Mutations in an antibody Fv directed at a bacterial ferredoxin family protein

The binder covered a mixed surface of loops and helices on a bacterial ferredoxin family protein, where nonpolar side chains lay among exposed arginines. No experiment was performed, so all structures and effects on binding were model predictions. The binder comprised heavy-chain (HC) and light-chain (LC) variable domains, each numbered sequentially.

Target sequence: MTARKVPRERIPWHPSVEIAKCTGCRVCYEFCQHGVYEWDETAGRPVVARPLNCLVGCSGCQPRCPAGAVSFPDVAEIAALIREIRRELTEGDQAANSRPNRRA

Starting Fv: VH: EVQLLESGGDLIQPGGSLRLSCAASGVTSDEYPLSWVRQAPGKGLEWVSIIYLLDDTYYADSVKGRFTISRDNSKNTLYLQMHSLRAEDTAVYYCARGDFPYGMEVWGKGTTVTVSS VL: DIVMTQSPSFLSASVGDRVTITCRASQGIFDDLAWYQQKPGKAPKLLIQAASTLQSGVPSRFSGSGSGTEFTLTISSLQPEDFATYYCQQYKNFRGTFGQGTKVEIK

Initially, HC CDR-H2 lay against the target's Leu55 and Val56, with HC Leu54 also reaching Val6, Arg8, Ile11 and Ile82. CDR-H1 faced the helix bearing Ala76, Ala79 and Arg83, CDR-H3 met Cys58 to Gly60, and the LC covered Phe31, His34 and Arg64. Below, binder residues are marked HC or LC, and unmarked residues belong to the target. Each trial was compared with the parent, the best design up to that point.

Trial 1. HC T28A removed a marginal contact with Arg83, and HC D55I replaced the CDR-H2 aspartate that formed a salt bridge with Arg86. Predicted affinity following these mutations turned out much lower. The variant could not be placed reliably on the target. Isoleucine cannot pair with an arginine's charge, making the lost bridge the likelier cause.

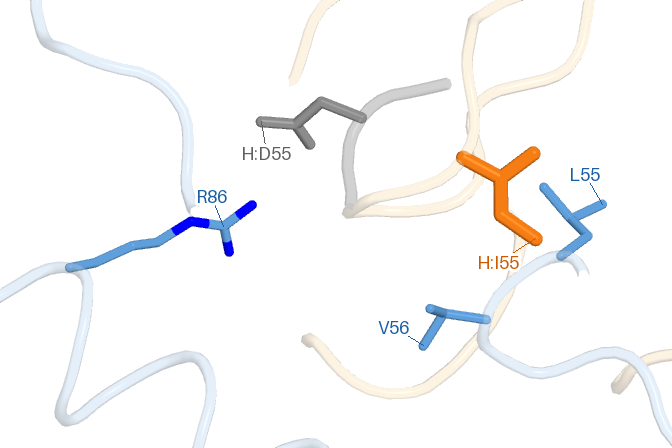
HC D55I laid onto the parent's pose near Leu55, Val56 and Arg86, with the old side chain gray, the new one orange and target residues blue. These views use one predicted model apiece and draw its polar contacts as dashes; only those that persist from model to model count as bonds in the text.

Trial 2. HC E31P altered a contact with Ala76 and Ala79, HC L53K changed a residue touching Val56 and bonded through its backbone to Arg86, and LC D31Y removed a salt bridge to Arg64. Under these mutations, computed affinity went down sharply. No dependable pose emerged. A charge beside nonpolar Val56, a constrained CDR-H1 backbone or the missing bridge could each have contributed.

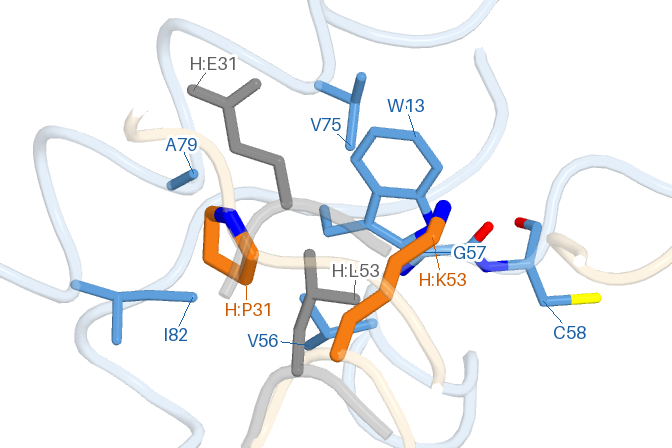
HC L53K and E31P laid onto the parent's pose near Val56, Gly57, Val75, Ala79 and Ile82.

Trial 3. HC D30E and D55W changed the salt-bridge partners of Arg83 and Arg86, respectively, while LC F30L changed a ring touching Val27, Phe31 and Arg64. Binding was modelled for the combination, which hurt it greatly. The pose was again uncertain. As in trial 1, Arg86 had lost its acidic partner, suggesting a shared cause.

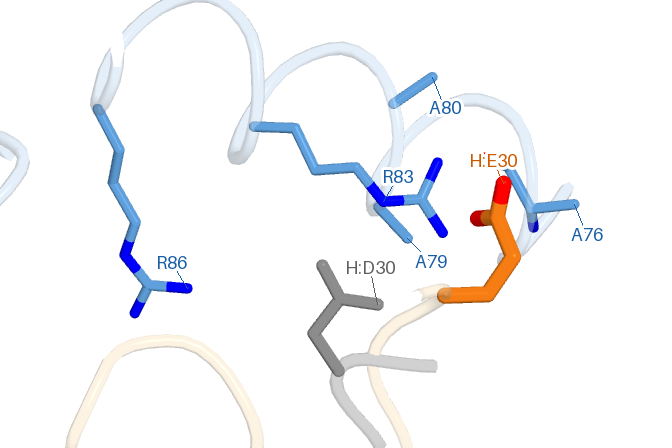
HC D30E laid onto the parent's pose near Ala79, Arg83 and Arg86.

Trial 4. HC E31L replaced the glutamate against Ala76 and Ala79, HC P101S the CDR-H3 proline against Ser59 and Gly60, and LC N93R an asparagine grazing Gln33. The sequence containing all three was predicted to bind much more tightly and became the parent. HC Leu31 touched Ala76, HC Ser101 met Phe31 and made a backbone hydrogen bond to Arg64, and LC Arg93 lay against Gln33 and hydrogen-bonded to it. HC Leu53 gained Gly57, although HC Phe100 left Cys58 and LC Phe30 left Phe31. The new hydrogen bonds plausibly helped, but no mutation could be credited alone.

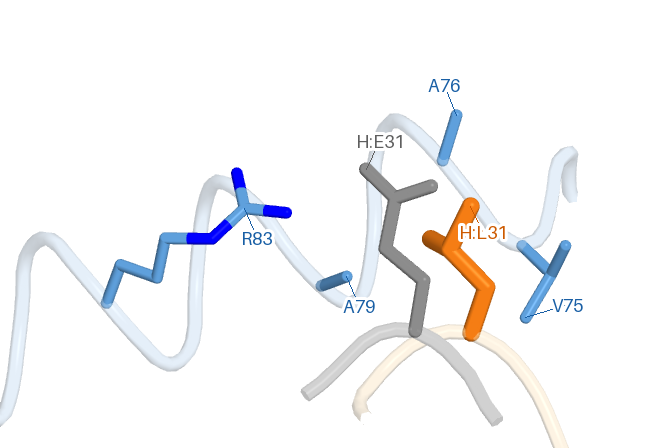
HC E31L beside Val75, Ala76, Ala79 and Arg83.

Trial 5. HC D30E lengthened the acid paired with Arg83, and HC P33I replaced the CDR-H1 proline resting on Gly57. Predicted affinity turned out lower, and the parent was kept. HC Ile33 still touched Gly57, but HC Glu30 made no stable contact. The lost bridge may have mattered, whether it arose from the glutamate itself or from changing the nearby proline.

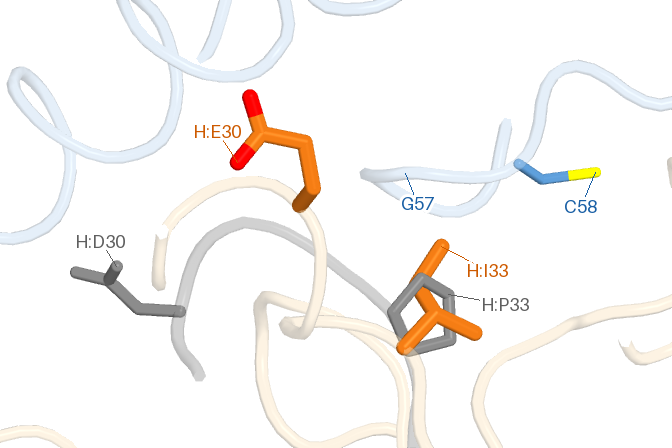
HC D30E and P33I near Gly57 and Cys58, with the parent laid onto the new pose.

Trial 6. HC L31I, HC Y52M and LC F94L changed residues touching Ala76, the Leu55 and Cys58 pair, and His34, respectively. Under these mutations, expected affinity fell steeply. HC Ile31 shifted to Ala79, HC Met52 kept only Cys58, and LC Leu94 merely brushed Leu55. HC Ser101 traded its bond to Arg64 for one to the Ser59 backbone. The two aromatic rings probably covered surface that aliphatic chains could not.

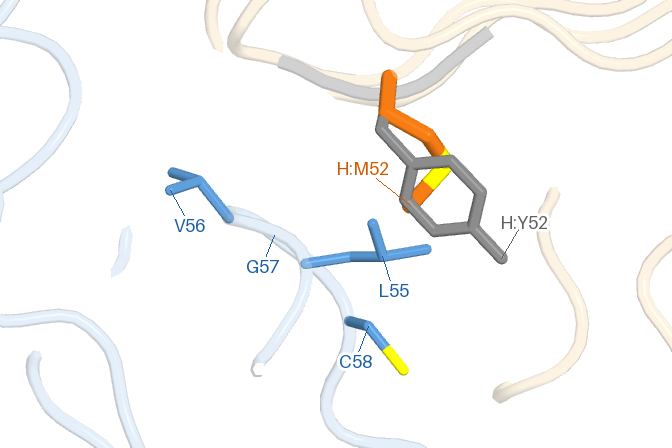
HC Y52M beside Leu55, Val56, Gly57 and Cys58.

Trial 7. HC Y58S removed a CDR-H2 ring lying on Leu55, and LC D32E lengthened an acid that touched Arg64 and formed a salt bridge with it. Binding was computed for the pair, which hurt it substantially. LC Glu32 preserved both interactions and HC Thr28 gained a hydrogen bond to Arg83, but HC Ser58 had no lasting contact. Uncovering Leu55 seemed the likelier cost.

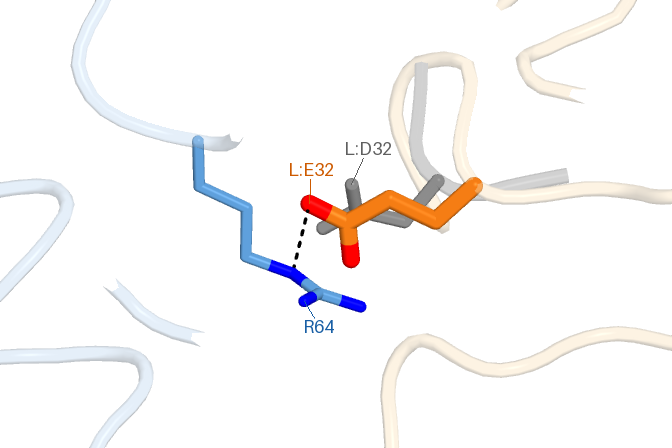
LC D32E beside Arg64.

Trial 8. HC Y52R replaced the tyrosine on Leu55 and Cys58, and HC L54I the leucine among Val6, Arg8, Ile11, Val56 and Ile82. The resulting sequence was predicted to bind far more loosely. HC Arg52 exchanged its packing for a hydrogen bond to the Val56 backbone, HC Ile54 lost Ile11, and HC Asp56 left Leu55. Poorer nonpolar fit was a reasonable explanation, since isoleucine branches closer to the backbone than leucine and fills a site differently.

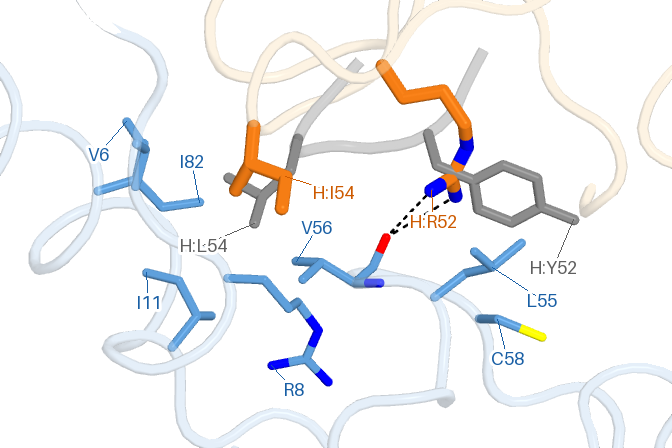
HC L54I and Y52R among Val6, Arg8, Ile11, Leu55, Val56, Cys58 and Ile82.

Trial 9. HC L53Y changed a leucine that touched Val56 and Gly57 and shared a backbone-to-backbone hydrogen bond with Val56. HC S101H changed the serine contacting Phe31 and Arg64, and LC K92T a lysine skimming Glu30, Phe31 and Arg64. Modelled affinity turned out much lower. HC Tyr53 instead met Ile82 and bonded through its backbone to Arg86, HC His101 touched Phe31 and Gly60 without the Arg64 bond, and LC Thr92 stayed peripheral. The Arg83 bridge also disappeared. The larger rings may have displaced their loops.

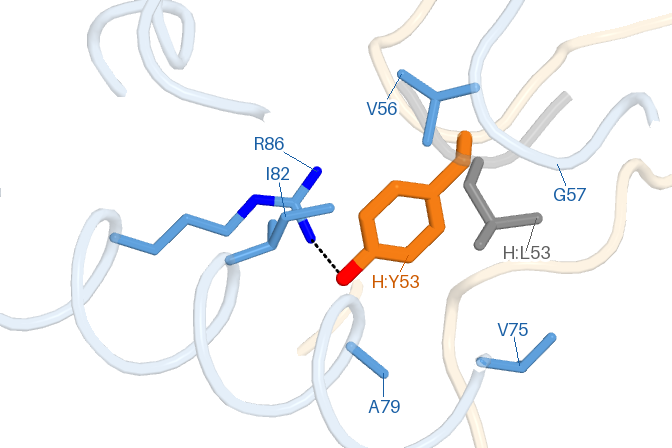
HC L53Y near Val56, Gly57, Ile82 and Arg86.

Trial 10. HC D30E again lengthened the partner of Arg83, while HC Y58F removed the hydroxyl from the ring on Leu55. Under these mutations, predicted affinity went up, and both were carried into the new parent. HC Glu30 kept the bridge and also touched Ala79, while HC Phe58 stayed on Leu55. Longer reach or a less polar ring could have helped. The contrast with trial 5 suggested that the glutamate's effect depended on the accompanying mutation.

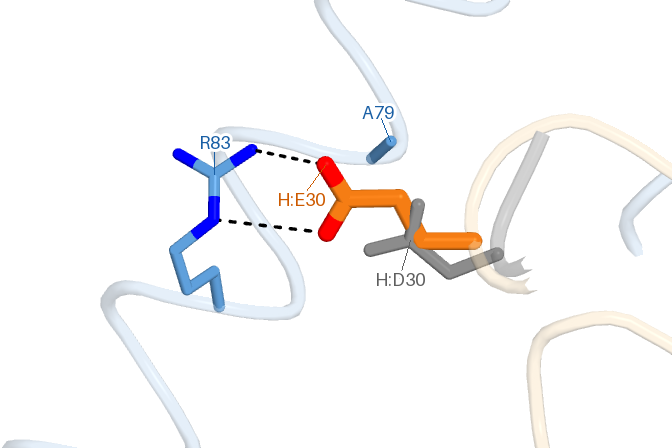
HC D30E beside Ala79 and Arg83.

Trial 11. HC P33T and L53K changed the residues against Gly57 and Val56, and LC R93S shortened the hydrogen-bond partner of Gln33. Binding was modelled for this set, which weakened it severely. No trustworthy placement was found. As in trial 2, a lysine in the nonpolar site of HC Leu53 was a plausible contributor.

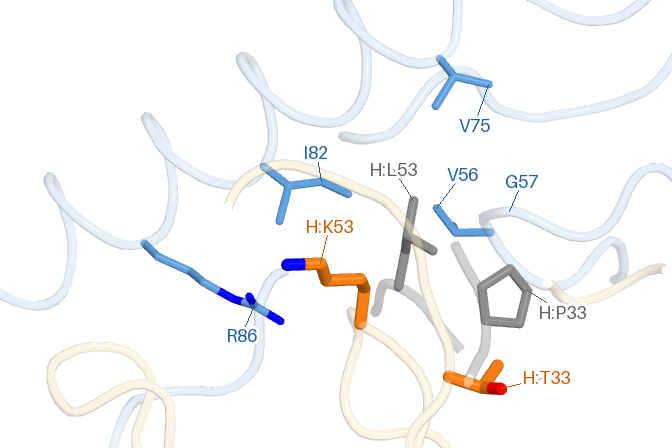
HC L53K and P33T near Val56, Gly57, Val75, Ile82 and Arg86.

Trial 12. HC Y52R again replaced the ring on Leu55 and Cys58, and LC K92R changed a lysine loosely adjoining Glu30, Phe31, Gln33 and Arg64. The sequence containing both was expected to bind much more loosely. HC Arg52 touched Leu55 and bonded to the Val56 backbone, while LC Arg92 formed hydrogen bonds with Phe31 and Gln33. However, HC Arg52 missed Cys58, and CDR-H1 lost Gly57 and Ala76. The added bonds apparently did not compensate for the disturbed packing.

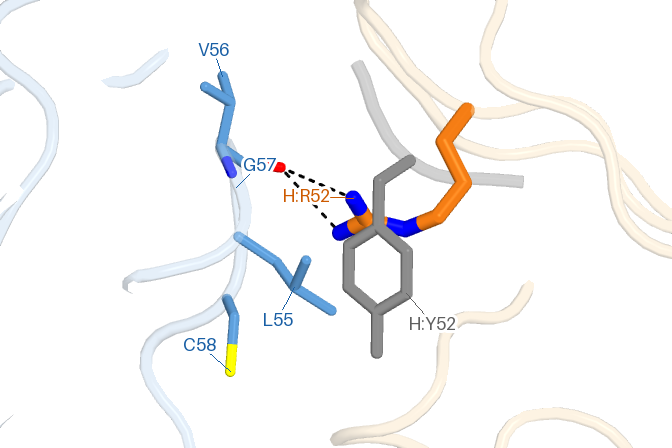
HC Y52R beside Leu55, Val56, Gly57 and Cys58.

Trial 13. HC P33I changed the proline on Gly57, HC F100K a CDR-H3 residue without persistent contacts, and LC K92R the peripheral lysine. Computed affinity turned out lower. HC Ile33 retained Gly57, and HC Lys100 reached Phe31, His34 and Arg64. LC Arg92 touched Phe31 but lay close to Arg64, which lost its bond to HC Ser101 and its packing with LC Tyr91. Charge repulsion may have added to any cost of replacing the proline.

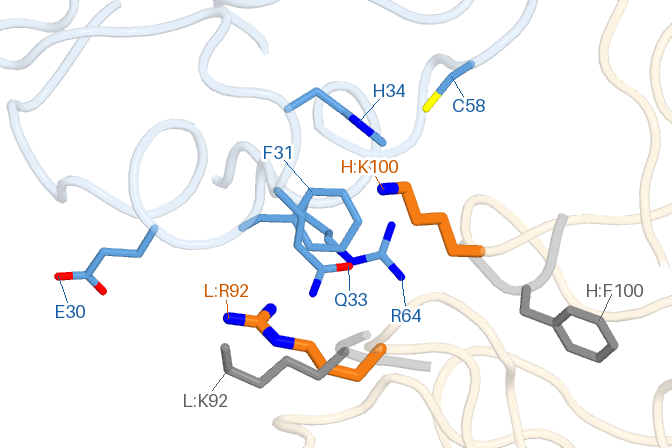
LC K92R and HC F100K near Phe31, Gln33, His34 and Arg64.

Trial 14. HC D99N neutralized a CDR-H3 residue grazing Cys58, and LC F94G removed the CDR-L3 ring against His34. Under these mutations, predicted affinity dropped markedly. HC Asn99 and LC Gly94 only brushed Ser59 and Gln33, respectively, and HC Pro33 left Gly57. Glycine has no side chain to cover His34 and can loosen a loop, making it the more evident liability.

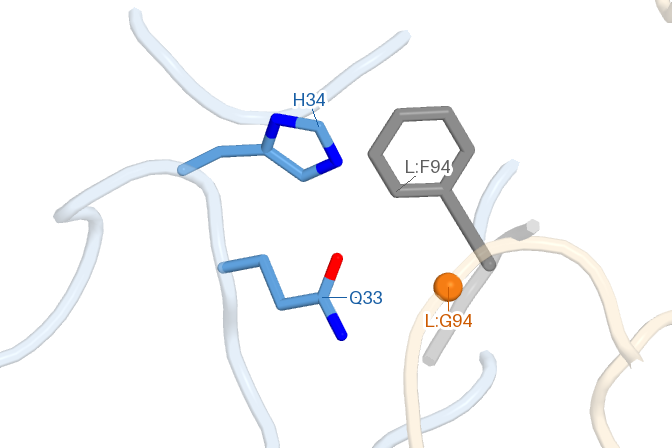
LC F94G near Gln33 and His34.

Trial 15. HC L53M, HC F58V and LC F94Q changed the residues on Val56 and Gly57, on Leu55, and on His34, respectively. Binding was computed for the three together, which hurt it greatly. HC Met53 preserved the leucine's interactions and added Ala79, but HC Val58 scarcely reached Leu55. LC Gln94 touched Phe31 and hydrogen-bonded to His34, while CDR-H1 lost contacts with Ala76 and Ala79. Removal of the two rings probably outweighed the gains.

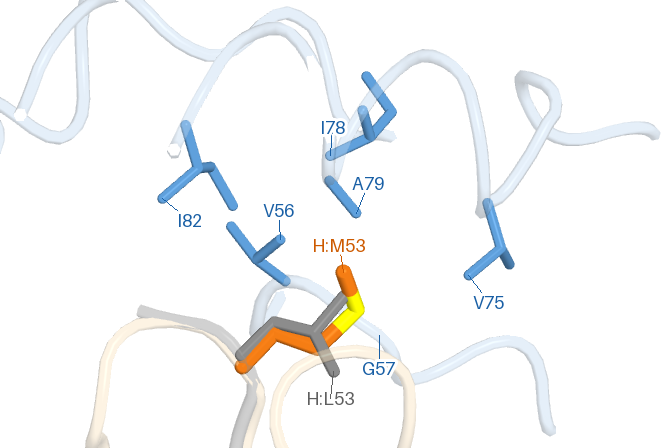
HC L53M near Val56, Gly57, Ala79 and Ile82.

Trial 16. HC L31K replaced the leucine on Val75 and Ala76, and LC F30H a ring now only skimming Glu30. The sequence containing both was predicted to bind about as tightly as the parent, which was retained. HC Lys31 kept Ala76, and LC His30 remained marginal. Both positions appeared tolerant, perhaps because lysine's aliphatic stem could stand in for leucine and the LC ring contributed little.

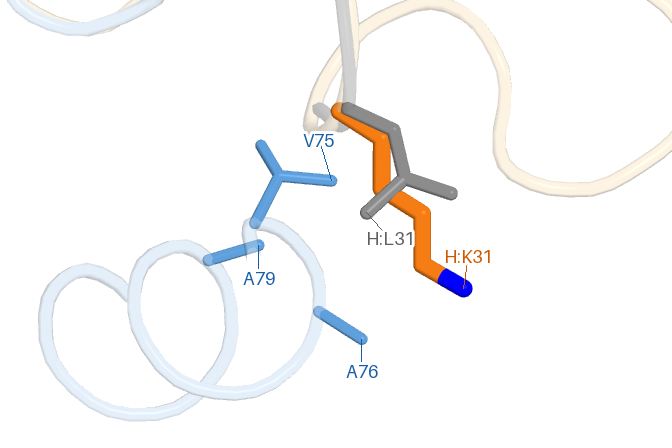
HC L31K beside Val75, Ala76 and Ala79.

Trial 17. HC Y52I and L53P changed the neighbouring residues covering Leu55 to Cys58, and LC F94M replaced the ring on His34. Modelled affinity turned out lower. The pose shifted: HC Ile52 lost stable contact, HC Pro53 kept only its packing with Val56, and LC Met94 moved to Leu55. Proline lacks an amide hydrogen, which could explain the missing backbone bond. A new salt bridge between HC Asp56 and Lys5 evidently did not offset the losses.

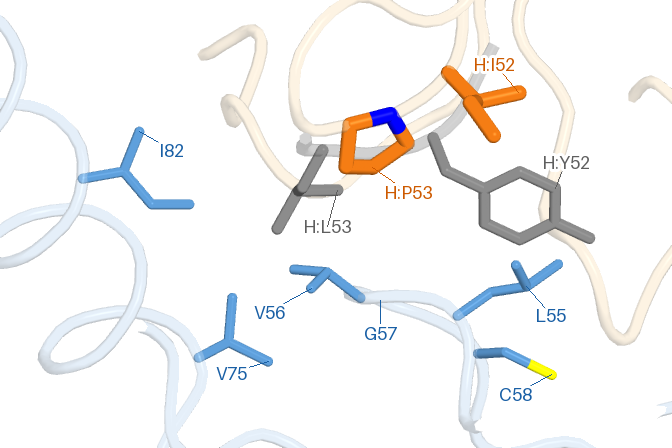
HC L53P and Y52I near Leu55, Val56, Gly57 and Cys58.

Trial 18. HC P33I replaced the proline on Gly57, and LC T53S changed a CDR-L2 residue with no sustained target contact. Under this pair, expected affinity went down. HC Ile33 still touched Gly57, and LC Ser53 remained uninvolved. LC Tyr91 lost its backbone bond to Arg64, while hydrogen bonds formed with Gly60 and Gln33. These contacts did not clearly explain the decline, but its recurrence with HC P33I suggested that proline helped shape CDR-H1.

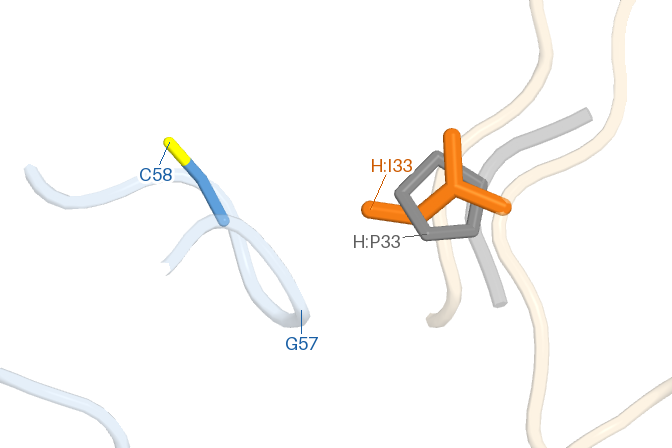
HC P33I beside Gly57 and Cys58.

The best design overall came from trial 10 and carried HC D30E, E31L, Y58F and P101S with LC N93R. Its modelled interface was confident, and it was predicted to bind far more tightly than the starting Fv.

Final Fv: VH: EVQLLESGGDLIQPGGSLRLSCAASGVTSELYPLSWVRQAPGKGLEWVSIIYLLDDTFYADSVKGRFTISRDNSKNTLYLQMHSLRAEDTAVYYCARGDFSYGMEVWGKGTTVTVSS VL: DIVMTQSPSFLSASVGDRVTITCRASQGIFDDLAWYQQKPGKAPKLLIQAASTLQSGVPSRFSGSGSGTEFTLTISSLQPEDFATYYCQQYKRFRGTFGQGTKVEIK

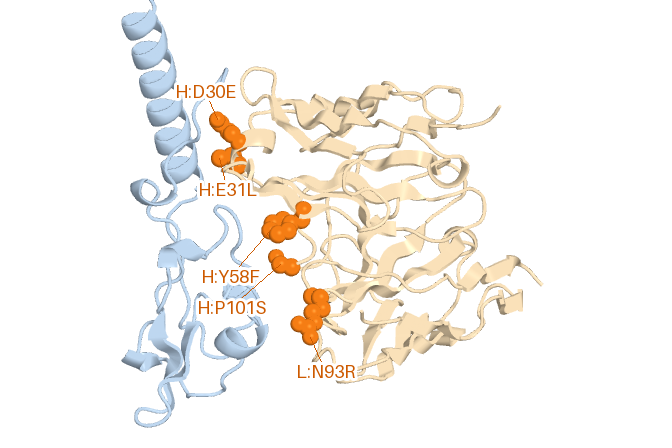
The final complex, with the target pale blue, the binder pale orange and side chains differing from the start as orange spheres.

Because mutations were always combined, preferences at single positions remained inferences. The predictions favored close nonpolar coverage of the target's Leu55 to Cys58 loop. This meant aromatic rings at HC 52 and 58, proline at HC 33, leucine at HC 53 with its backbone bond to Val56, and leucine at HC 54 reaching Ile11 and Ile82. Around that core, they favored acids facing the arginines: HC Glu30 for Arg83, HC Asp55 for Arg86 and LC Asp32 for Arg64. Backbone bonds from HC Ser101 and LC Tyr91 to Arg64, LC Arg93 on Gln33 and LC Phe94 on His34 completed the preferred interface, while HC 31 and LC 30 allowed some latitude. The predictions argued against positive charge at HC 52 or 53 or close to Arg64, leaving Arg86 unpaired, and trading the rings on Leu55 and His34 for nonaromatic side chains, even when those offered a new hydrogen bond.